# Side-chain replacements in a minibinder against a Legionellales pyrophosphokinase

The target was 2-amino-4-hydroxy-6-hydroxymethyldihydropteridine pyrophosphokinase from Legionellales.

Target sequence: MASVFLALGSNLGDSTQNISKAIALLKDDPGILLSQQSSFYRSQPLGCLDQPEYINAVVEVQTSYSPESLLIVTQAIEAELGRKRVIGQRWQSREMDIDIILYGSEFIQTPYLQIPHYAMKERAFVLYPLLEITPDLILPCGHTLRSCCDTLNQNDLEKLASSVETVI

Starting binder sequence: EEEEEEGGTPEGRRRRAARRIIRLLRRLARLFFPAEMEQIEELLEELEKYLEEEQYEKVDKFAEVFLEYYQADDPAEFIEKLREAL

Predicted complex (target, then binder):
């Protein structure tokens, strides 16, 4: 079993419901054990005044899947919950994004998978939910998660007041 | 399709997970390559035989090749690479 962190995001439809459904599908998967779940966080896309707000969360899972098999699982969940069928449009709000941000201490660089996620250190909406559930984490690059968070501006990031419980 | 009894053994969980991966690969293949599904289904059936023999590494390798090639918009290469992975 490997310890893995997934980032979930949604900004179309009922975003909190979409994230909750994605988490439920992860929990139902026979190769996945959900160990922790962050609160939901609200953010606004930078420079996009008319875009819907984004809702984000991070989960920790234990998995027997390889990184590649886990990606298949997450892509299938995205397809089930949020595949858009909008003809002629390219810049879309998304019902559901699931990113593998960390897979144990592994470094993976392939055309289809980059772990650690290539942009995670620049995204407050990833790092702050991650800090909530694993505050003492040291990233594979050697920096502490907290030090990475200290370098970010929290522009328009709001932790939602929720009674979401951590599942053990 | 025969299901094992509920027991939660490590091997039983690994087998159920691998079976789910094959189902998900089939669904993704149908989405991306509907015209080629007859050929792809033959490959998936062969992969299921490896799963029955508990050759989970074959499932992992097949999935890796699938991910590398399924979005490249070249159905013939995709199928060739999947066949080589078996």

All structures and binding effects described here, however plausible, were computed and not measured.

## 1. Leu67Met

Relative to the starting design, Leu67Met was predicted to be detrimental to binding. Leu67, in the binder's third helix, had rested against target Glu68, Leu71, Ile72 and Tyr112. With methionine, the binder could not be placed reliably, so no new contacts could be read. A longer, more flexible side chain may have filled this largely nonpolar site less well.

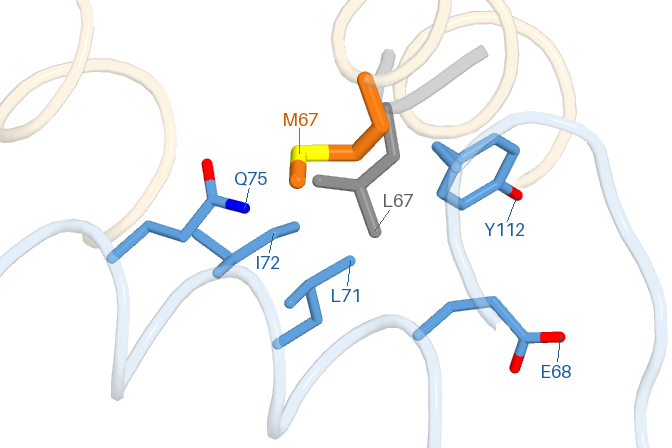
Leu67Met near target Leu71, Ile72 and Tyr112, with the old side chain in gray, the new one in orange and target residues in blue. Throughout, dashed lines are the polar contacts of just the one model drawn; only those that persist from model to model count as bonds in the text.

## 2. Leu67Tyr

The Leu67Tyr mutant probably bound much less strongly than the starting design, according to the prediction. Again no dependable complex emerged. The space that leucine occupied between the target's helix and its Tyr112 may have been too confined for a rigid ring with a polar tip. Leucine was kept.

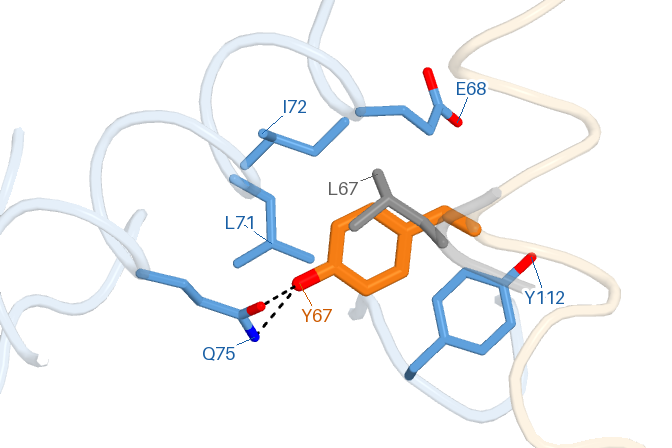
Leu67Tyr beside target Glu68, Leu71, Ile72, Gln75 and Tyr112.

## 3. Asp60Gln

Asp60Gln seemed to help predicted binding greatly. In the binder's third helix, Asp60 had only grazed target Ser69, whereas glutamine hydrogen-bonded to target Ser66 and Glu68. The longer, neutral amide could donate hydrogen bonds and probably relieved repulsion from the target's carboxylate. The binder's own Glu68 also came to lie against target Pro111. This mutant became the running best.

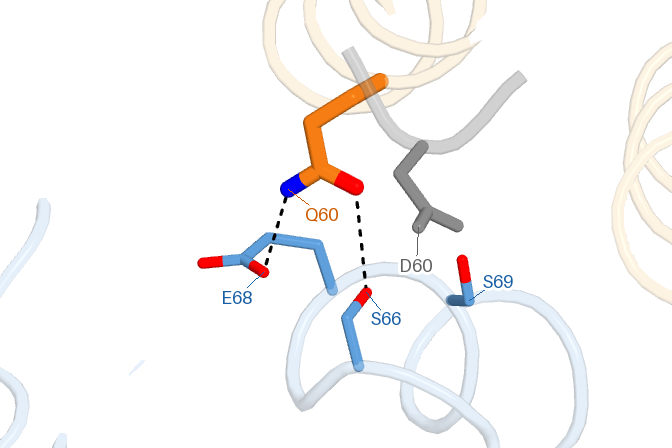
Asp60Gln with target Ser66, Glu68 and Ser69.

## 4. Leu67Met with Gln60 present

Repeated on the new running best, Leu67Met produced a large decrease in predicted binding. Leucine's packing against target Glu68, Leu71, Ile72 and Tyr112 again gave way to an uncertain binding mode. Gln60 evidently could not compensate, and the replacement was dropped.

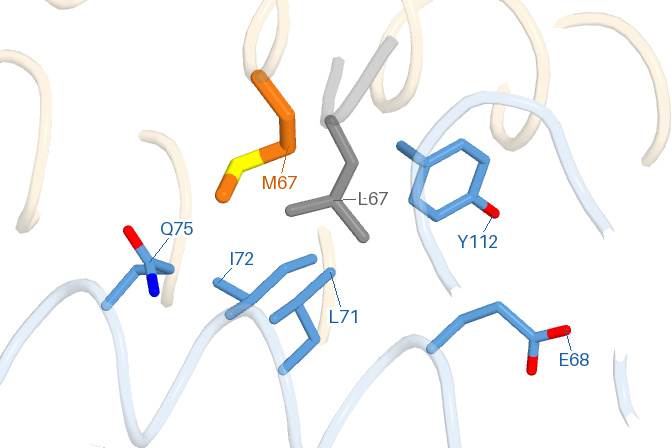
Leu67Met amid target Glu68, Leu71, Ile72, Gln75 and Tyr112.

## 5. Arg20Leu/Leu28Val/Leu31Tyr

Arg20Leu/Leu28Val/Leu31Tyr, all in the binder's first helix, was expected to be strongly detrimental to binding. Leu20 lay against target Pro30 and Tyr65 but lacked arginine's salt bridge to Asp29. Val28 only brushed target Ala76, where leucine had packed against both Gln75 and Ala76. Position 31 stayed peripheral, exchanging slight contact with target Ala79 for slight contact with Glu80.

The binder shifted, and despite new contacts elsewhere, its Ile21 left target Tyr65 while its Leu24 and Leu25 left target Ile72. This lost packing may explain the result, but no single replacement could be blamed, and none was kept.

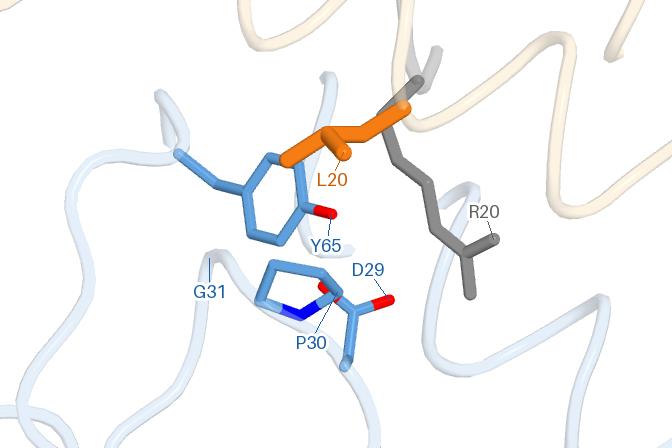
Arg20Leu with target Asp29, Pro30, Gly31 and Tyr65.

## 6. Leu24Met

The Leu24Met mutant was predicted to bind much less strongly than the running best. From the binder's first helix, Leu24 had spanned target Ile72, Val73 and Ala76. Methionine kept Val73 and Ala76 but missed Ile72, and binder Gln60 lost its hydrogen bond to target Glu68. Leucine's branched end apparently matched this nonpolar helical face better, and it was retained.

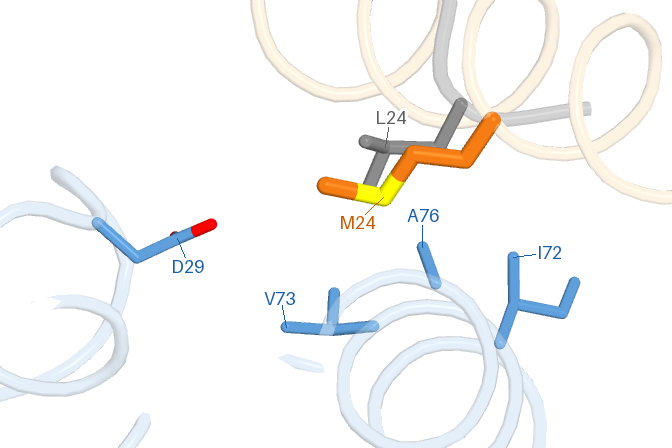
Leu24Met with target Asp29, Ile72, Val73 and Ala76.

## 7. Gln60Glu/Tyr70Leu/Gln71Glu

Gln60Glu/Tyr70Leu/Gln71Glu appeared to hurt predicted binding severely. Glu60 kept none of glutamine's hydrogen bonds, plausibly because it restored a negative charge near target Glu68. In the loop after the binder's third helix, Leu70 could not reproduce tyrosine's hydrogen bond to target Gln75, and Glu71 lost even glutamine's faint contact with that residue. The separate costs were unresolved, and the set was discarded.

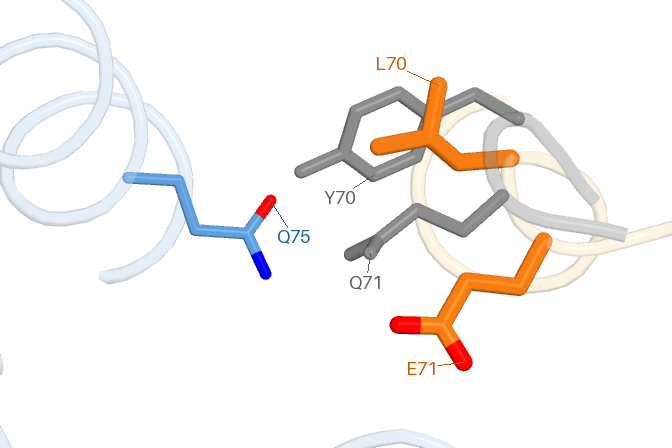
Tyr70Leu and Gln71Glu beside target Gln75.

## 8. Leu67Val

For Leu67Val, the computed change in binding was a large decrease. Valine still met target Glu68, Leu71, Ile72 and Tyr112, but contacts elsewhere lapsed: binder Leu24 with target Ile72, binder Gln60 with target Glu68, and binder Glu64 with target Tyr112. The shorter side chain, which also suits helices less well, may have altered how the binder sat. Taken with methionine and tyrosine, this suggested a site specific to leucine's shape, and Leu67 stayed.

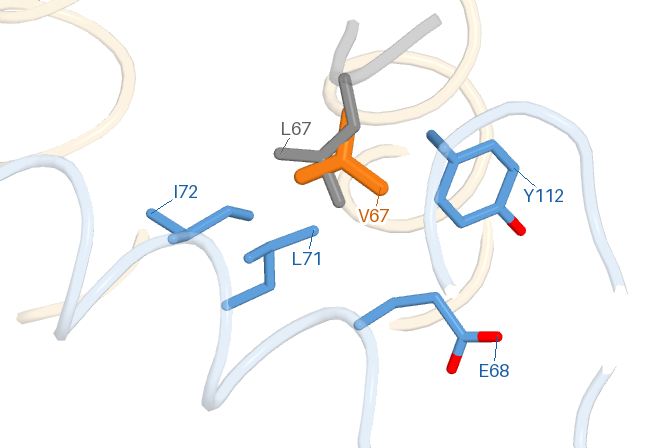
Leu67Val with target Glu68, Leu71, Ile72 and Tyr112.

## 9. Ala17Glu

Relative to the running best, Ala17Glu was predicted to be beneficial for binding. Ala17, in the binder's first helix, had touched target Tyr65. Glutamate preserved that contact and extended to target Ser64, packing against it and forming a hydrogen bond. Its methylene groups and polar tip seemed well suited to this loop. The mutant became the running best.

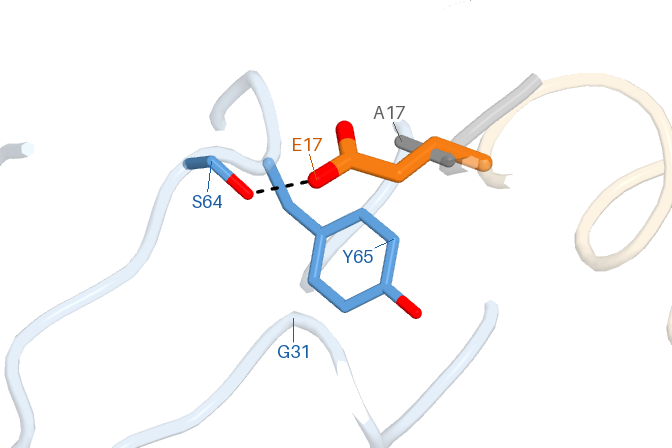
Ala17Glu with target Gly31, Ser64 and Tyr65.

## 10. Glu17Phe/Ile21Phe/Gln71Leu

The Glu17Phe/Ile21Phe/Gln71Leu mutant probably bound far less strongly, as modelled. Previously, Glu17 had hydrogen-bonded to target Ser64, Gln71 had done so to target Gln75, and Ile21 had nestled against target Tyr65, Ser69 and Ile72. The mutant had no trustworthy placement. Removing polar groups while adding bulky rings on one helical face could account for this, but the causes were inseparable and nothing was carried forward.

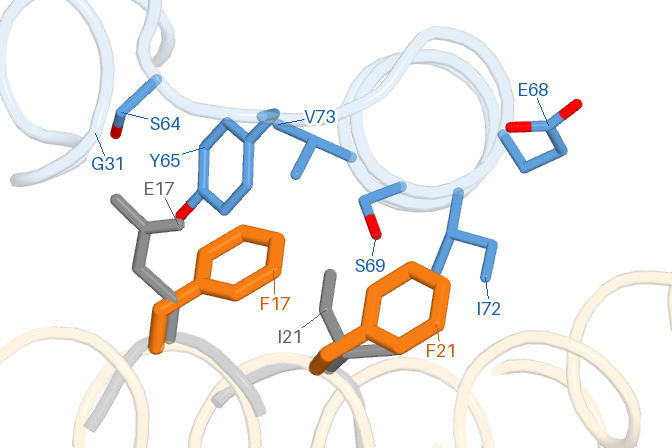
Glu17Phe and Ile21Phe near target Ser64, Tyr65, Ser69 and Ile72, with the mutant laid onto the earlier design's pose.

## 11. Glu17Lys/Phe32Met/Gln71Met

Glu17Lys/Phe32Met/Gln71Met seemed to matter little for predicted binding. Lys17 gave up target Ser64 and Tyr65 and only skimmed Ser66. Met32, in the first helix, retained phenylalanine's contact with target Trp91, and Met71 traded a hydrogen bond to target Gln75 for packing against the same tryptophan.

The binder moved, bringing its Arg20 and Leu24 onto target Tyr65 while drawing its Ile21 away from target Ser69 and Ile72. Gains and losses may have cancelled, so the individual replacements were not necessarily neutral. The running best was unchanged.

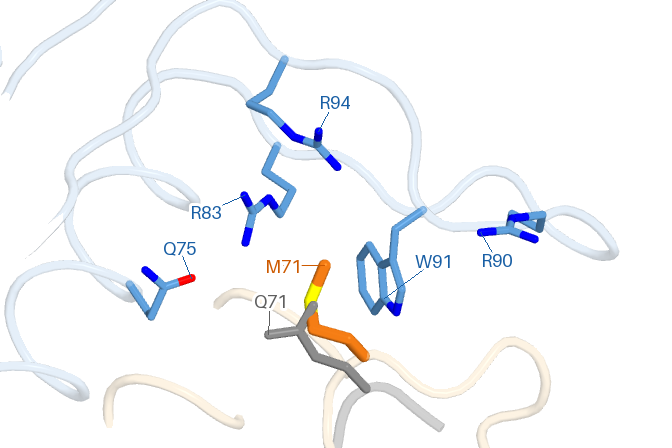
Gln71Met with target Gln75, Arg83, Arg90, Trp91 and Arg94.

## 12. Gln71Asp

Gln71Asp gave a decrease in predicted binding. This binder loop residue exchanged its hydrogen bond to target Gln75 for a salt bridge with target Arg90. An ion pair at the edge of an interface may not repay the cost of displacing water and restraining an arginine, although the contacts alone did not explain the decline. Glutamine was kept.

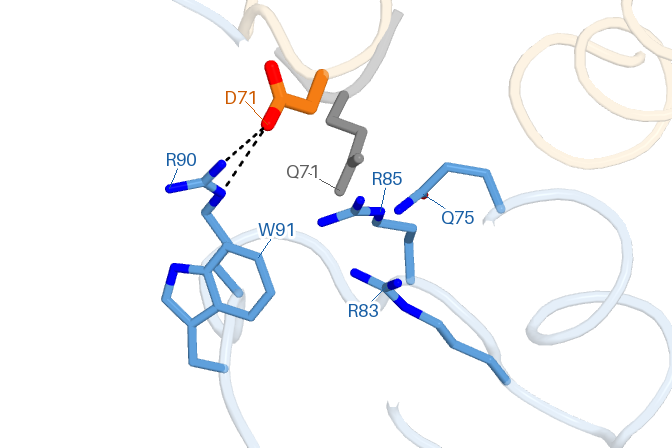
Gln71Asp with target Gln75, Arg83, Arg85, Arg90 and Trp91.

## 13. Glu17Tyr

Glu17Tyr was likely, in the prediction, to be detrimental relative to the running best. Like glutamate, tyrosine hydrogen-bonded to target Ser64 and lay against Tyr65; it also reached Gly31 but no longer packed against Ser64. These similar contacts offered no clear explanation, though they suggested that the hydrogen bond alone did not account for glutamate's advantage. Glu17 remained.

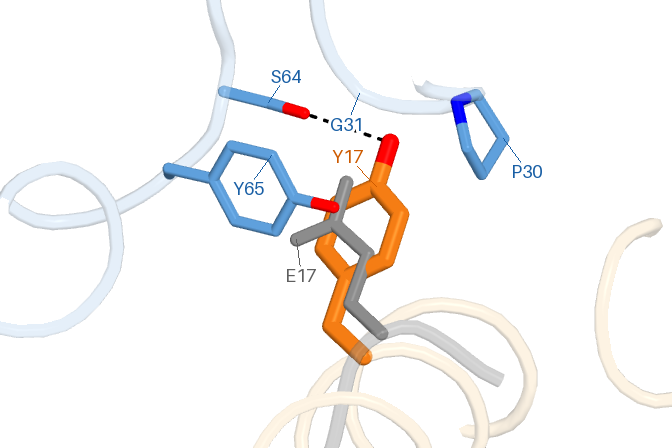
Glu17Tyr with target Pro30, Gly31, Ser64 and Tyr65.

## 14. Glu64Asp

The Glu64Asp mutant was expected to bind less strongly. In the binder's third helix, Glu64 had packed against target Glu68 and Tyr112 despite sharing the former's charge. Aspartate added a hydrogen bond to Tyr112 but lost the packing against Glu68 while remaining close enough to repel it. Binder Gln60 also lost its bond to target Glu68. These losses probably outweighed the gain, and glutamate was retained.

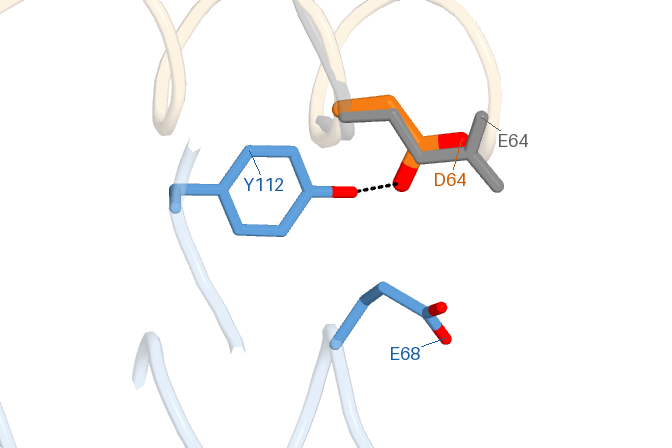
Glu64Asp with target Glu68 and Tyr112.

## 15. Arg20His/Leu25Met/Glu36Asp

Arg20His/Leu25Met/Glu36Asp seemed to help predicted binding. His20 replaced arginine's salt bridge to target Asp29 with a hydrogen bond and stayed against Pro30. Met25, also in the first helix, packed against target Ile72 as leucine had, while loop position 36 had no lasting target contact in either form. Binder Gln60 regained a hydrogen bond to target Ser66 that had lapsed in the running best's model. These modest changes did not reveal which replacement mattered, and all three passed into the new running best.

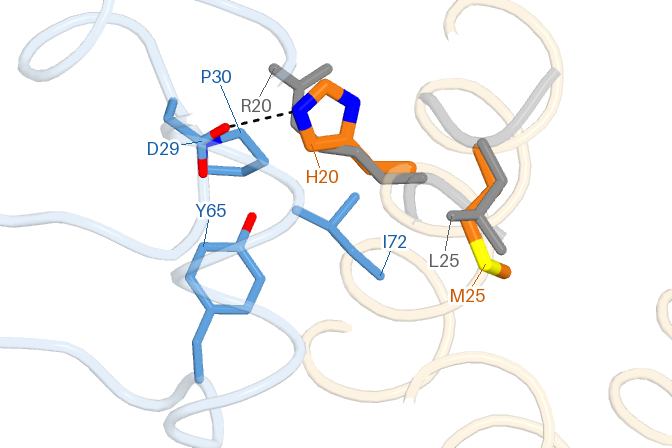
Arg20His and Leu25Met with target Asp29, Pro30, Tyr65 and Ile72.

## 16. Ala63Trp/Glu64Tyr/Glu68Phe

Ala63Trp/Glu64Tyr/Glu68Phe, in the binder's third helix, brought a large decrease in computed binding. Where alanine had just reached target Ile72, Trp63 covered Ile72, Gln75 and Ala76 and hydrogen-bonded to Gln75. Tyr64 left target Glu68 for Gln75 and Tyr112, and Phe68 lost glutamate's contacts with target Pro111 and Tyr112.

The binder was displaced, its Glu17 moving from target Ser64 to Ser66 and Ser69, and its Ile21 leaving target Tyr65 and Ser69. The combined aromatic bulk may have forced a poorer arrangement, and the set was not kept.

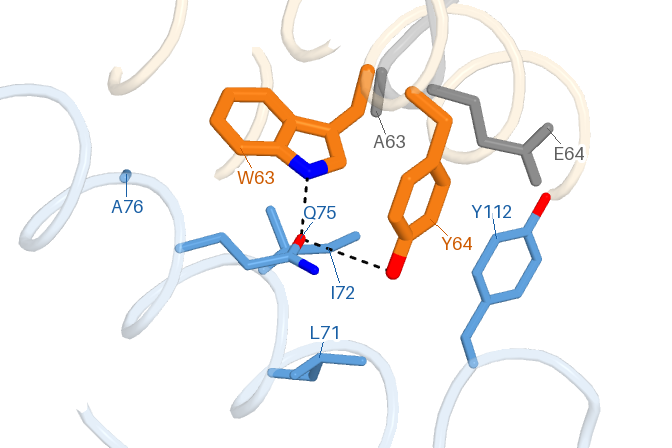
Ala63Trp and Glu64Tyr near target Ile72, Gln75, Ala76 and Tyr112, with the old binder laid onto the new pose.

## 17. Ala63Val

Relative to the running best, Ala63Val was predicted to be about neutral for binding. Valine turned alanine's slight contact into packing against target Glu68 and Ile72, and binder Phe66 also reached Ile72. There seemed to be room for a little more bulk, but the added contacts brought no evident benefit. Alanine stayed.

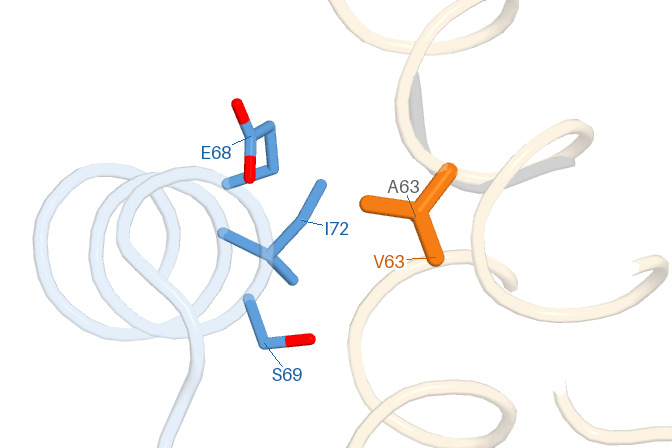
Ala63Val with target Glu68, Ser69 and Ile72.

## 18. Leu28Ala

The Leu28Ala mutant probably bound much less strongly, by the prediction. Leu28 had lain across target Gln75 and Ala76, which alanine was too short to engage. Binder Leu31 settled against target Ala79, but binder Leu24 lost target Ile72. Leu28 therefore appeared both to supply packing and to help seat the first helix, and it was retained.

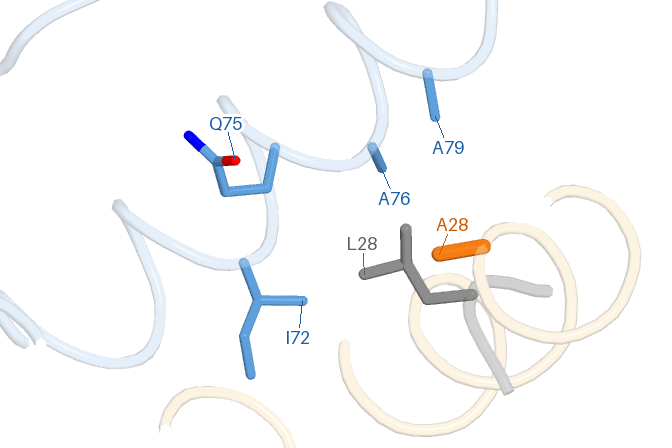
Leu28Ala with target Ile72, Gln75, Ala76 and Ala79.

## The resulting design and the target's preferences

The best design overall was mutant 15, which carried Ala17Glu/Arg20His/Leu25Met/Glu36Asp/Asp60Gln. It was predicted to bind far better than the starting design, with a confidently modelled interface.

Final binder sequence: EEEEEEGGTPEGRRRREARHIIRLMRRLARLFFPADMEQIEELLEELEKYLEEEQYEKVQKFAEVFLEYYQADDPAEFIEKLREAL

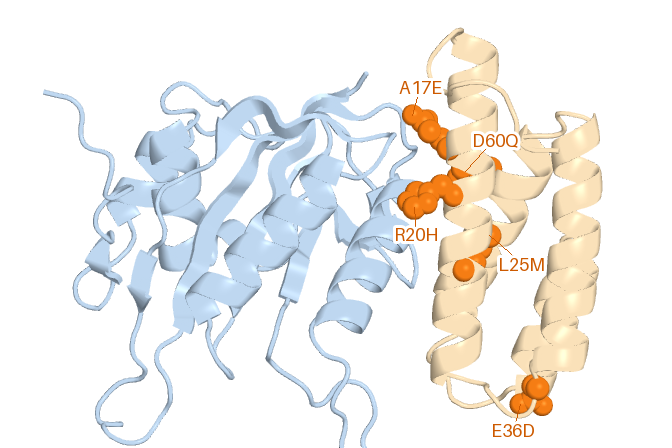
The final complex, with the target in pale blue, the binder in pale orange and side chains that differ from the start as orange spheres.

The predictions favored a closely fitted aliphatic core around target Ile72. Leucine was preferred at binder position 67, against target Leu71, Ile72 and Tyr112, and at positions 24 and 28, along the helical face from Ile72 to Ala76. Binder Ile21 and Met25 completed this core, while binder Phe32 met target Trp91. Position 63 accepted either alanine or valine.

Around the core, the predictions favored polar side chains of suitable reach: a neutral glutamine at binder position 60 for target Ser66 and Glu68, glutamate at 17 for Ser64 and Tyr65, and glutamate over aspartate at 64. Binder His20, Arg27 and Tyr70 supplied polar partners for target Asp29, Glu80 and Gln75, respectively, although none was tested alone.

The predictions argued against shortening or reshaping the core leucines, placing an acid at position 60 or aspartate at 71, and introducing several aromatic rings together. A new hydrogen bond or salt bridge did not by itself ensure stronger predicted binding, and the favored replacements were those that left the packing around target Ile72 intact.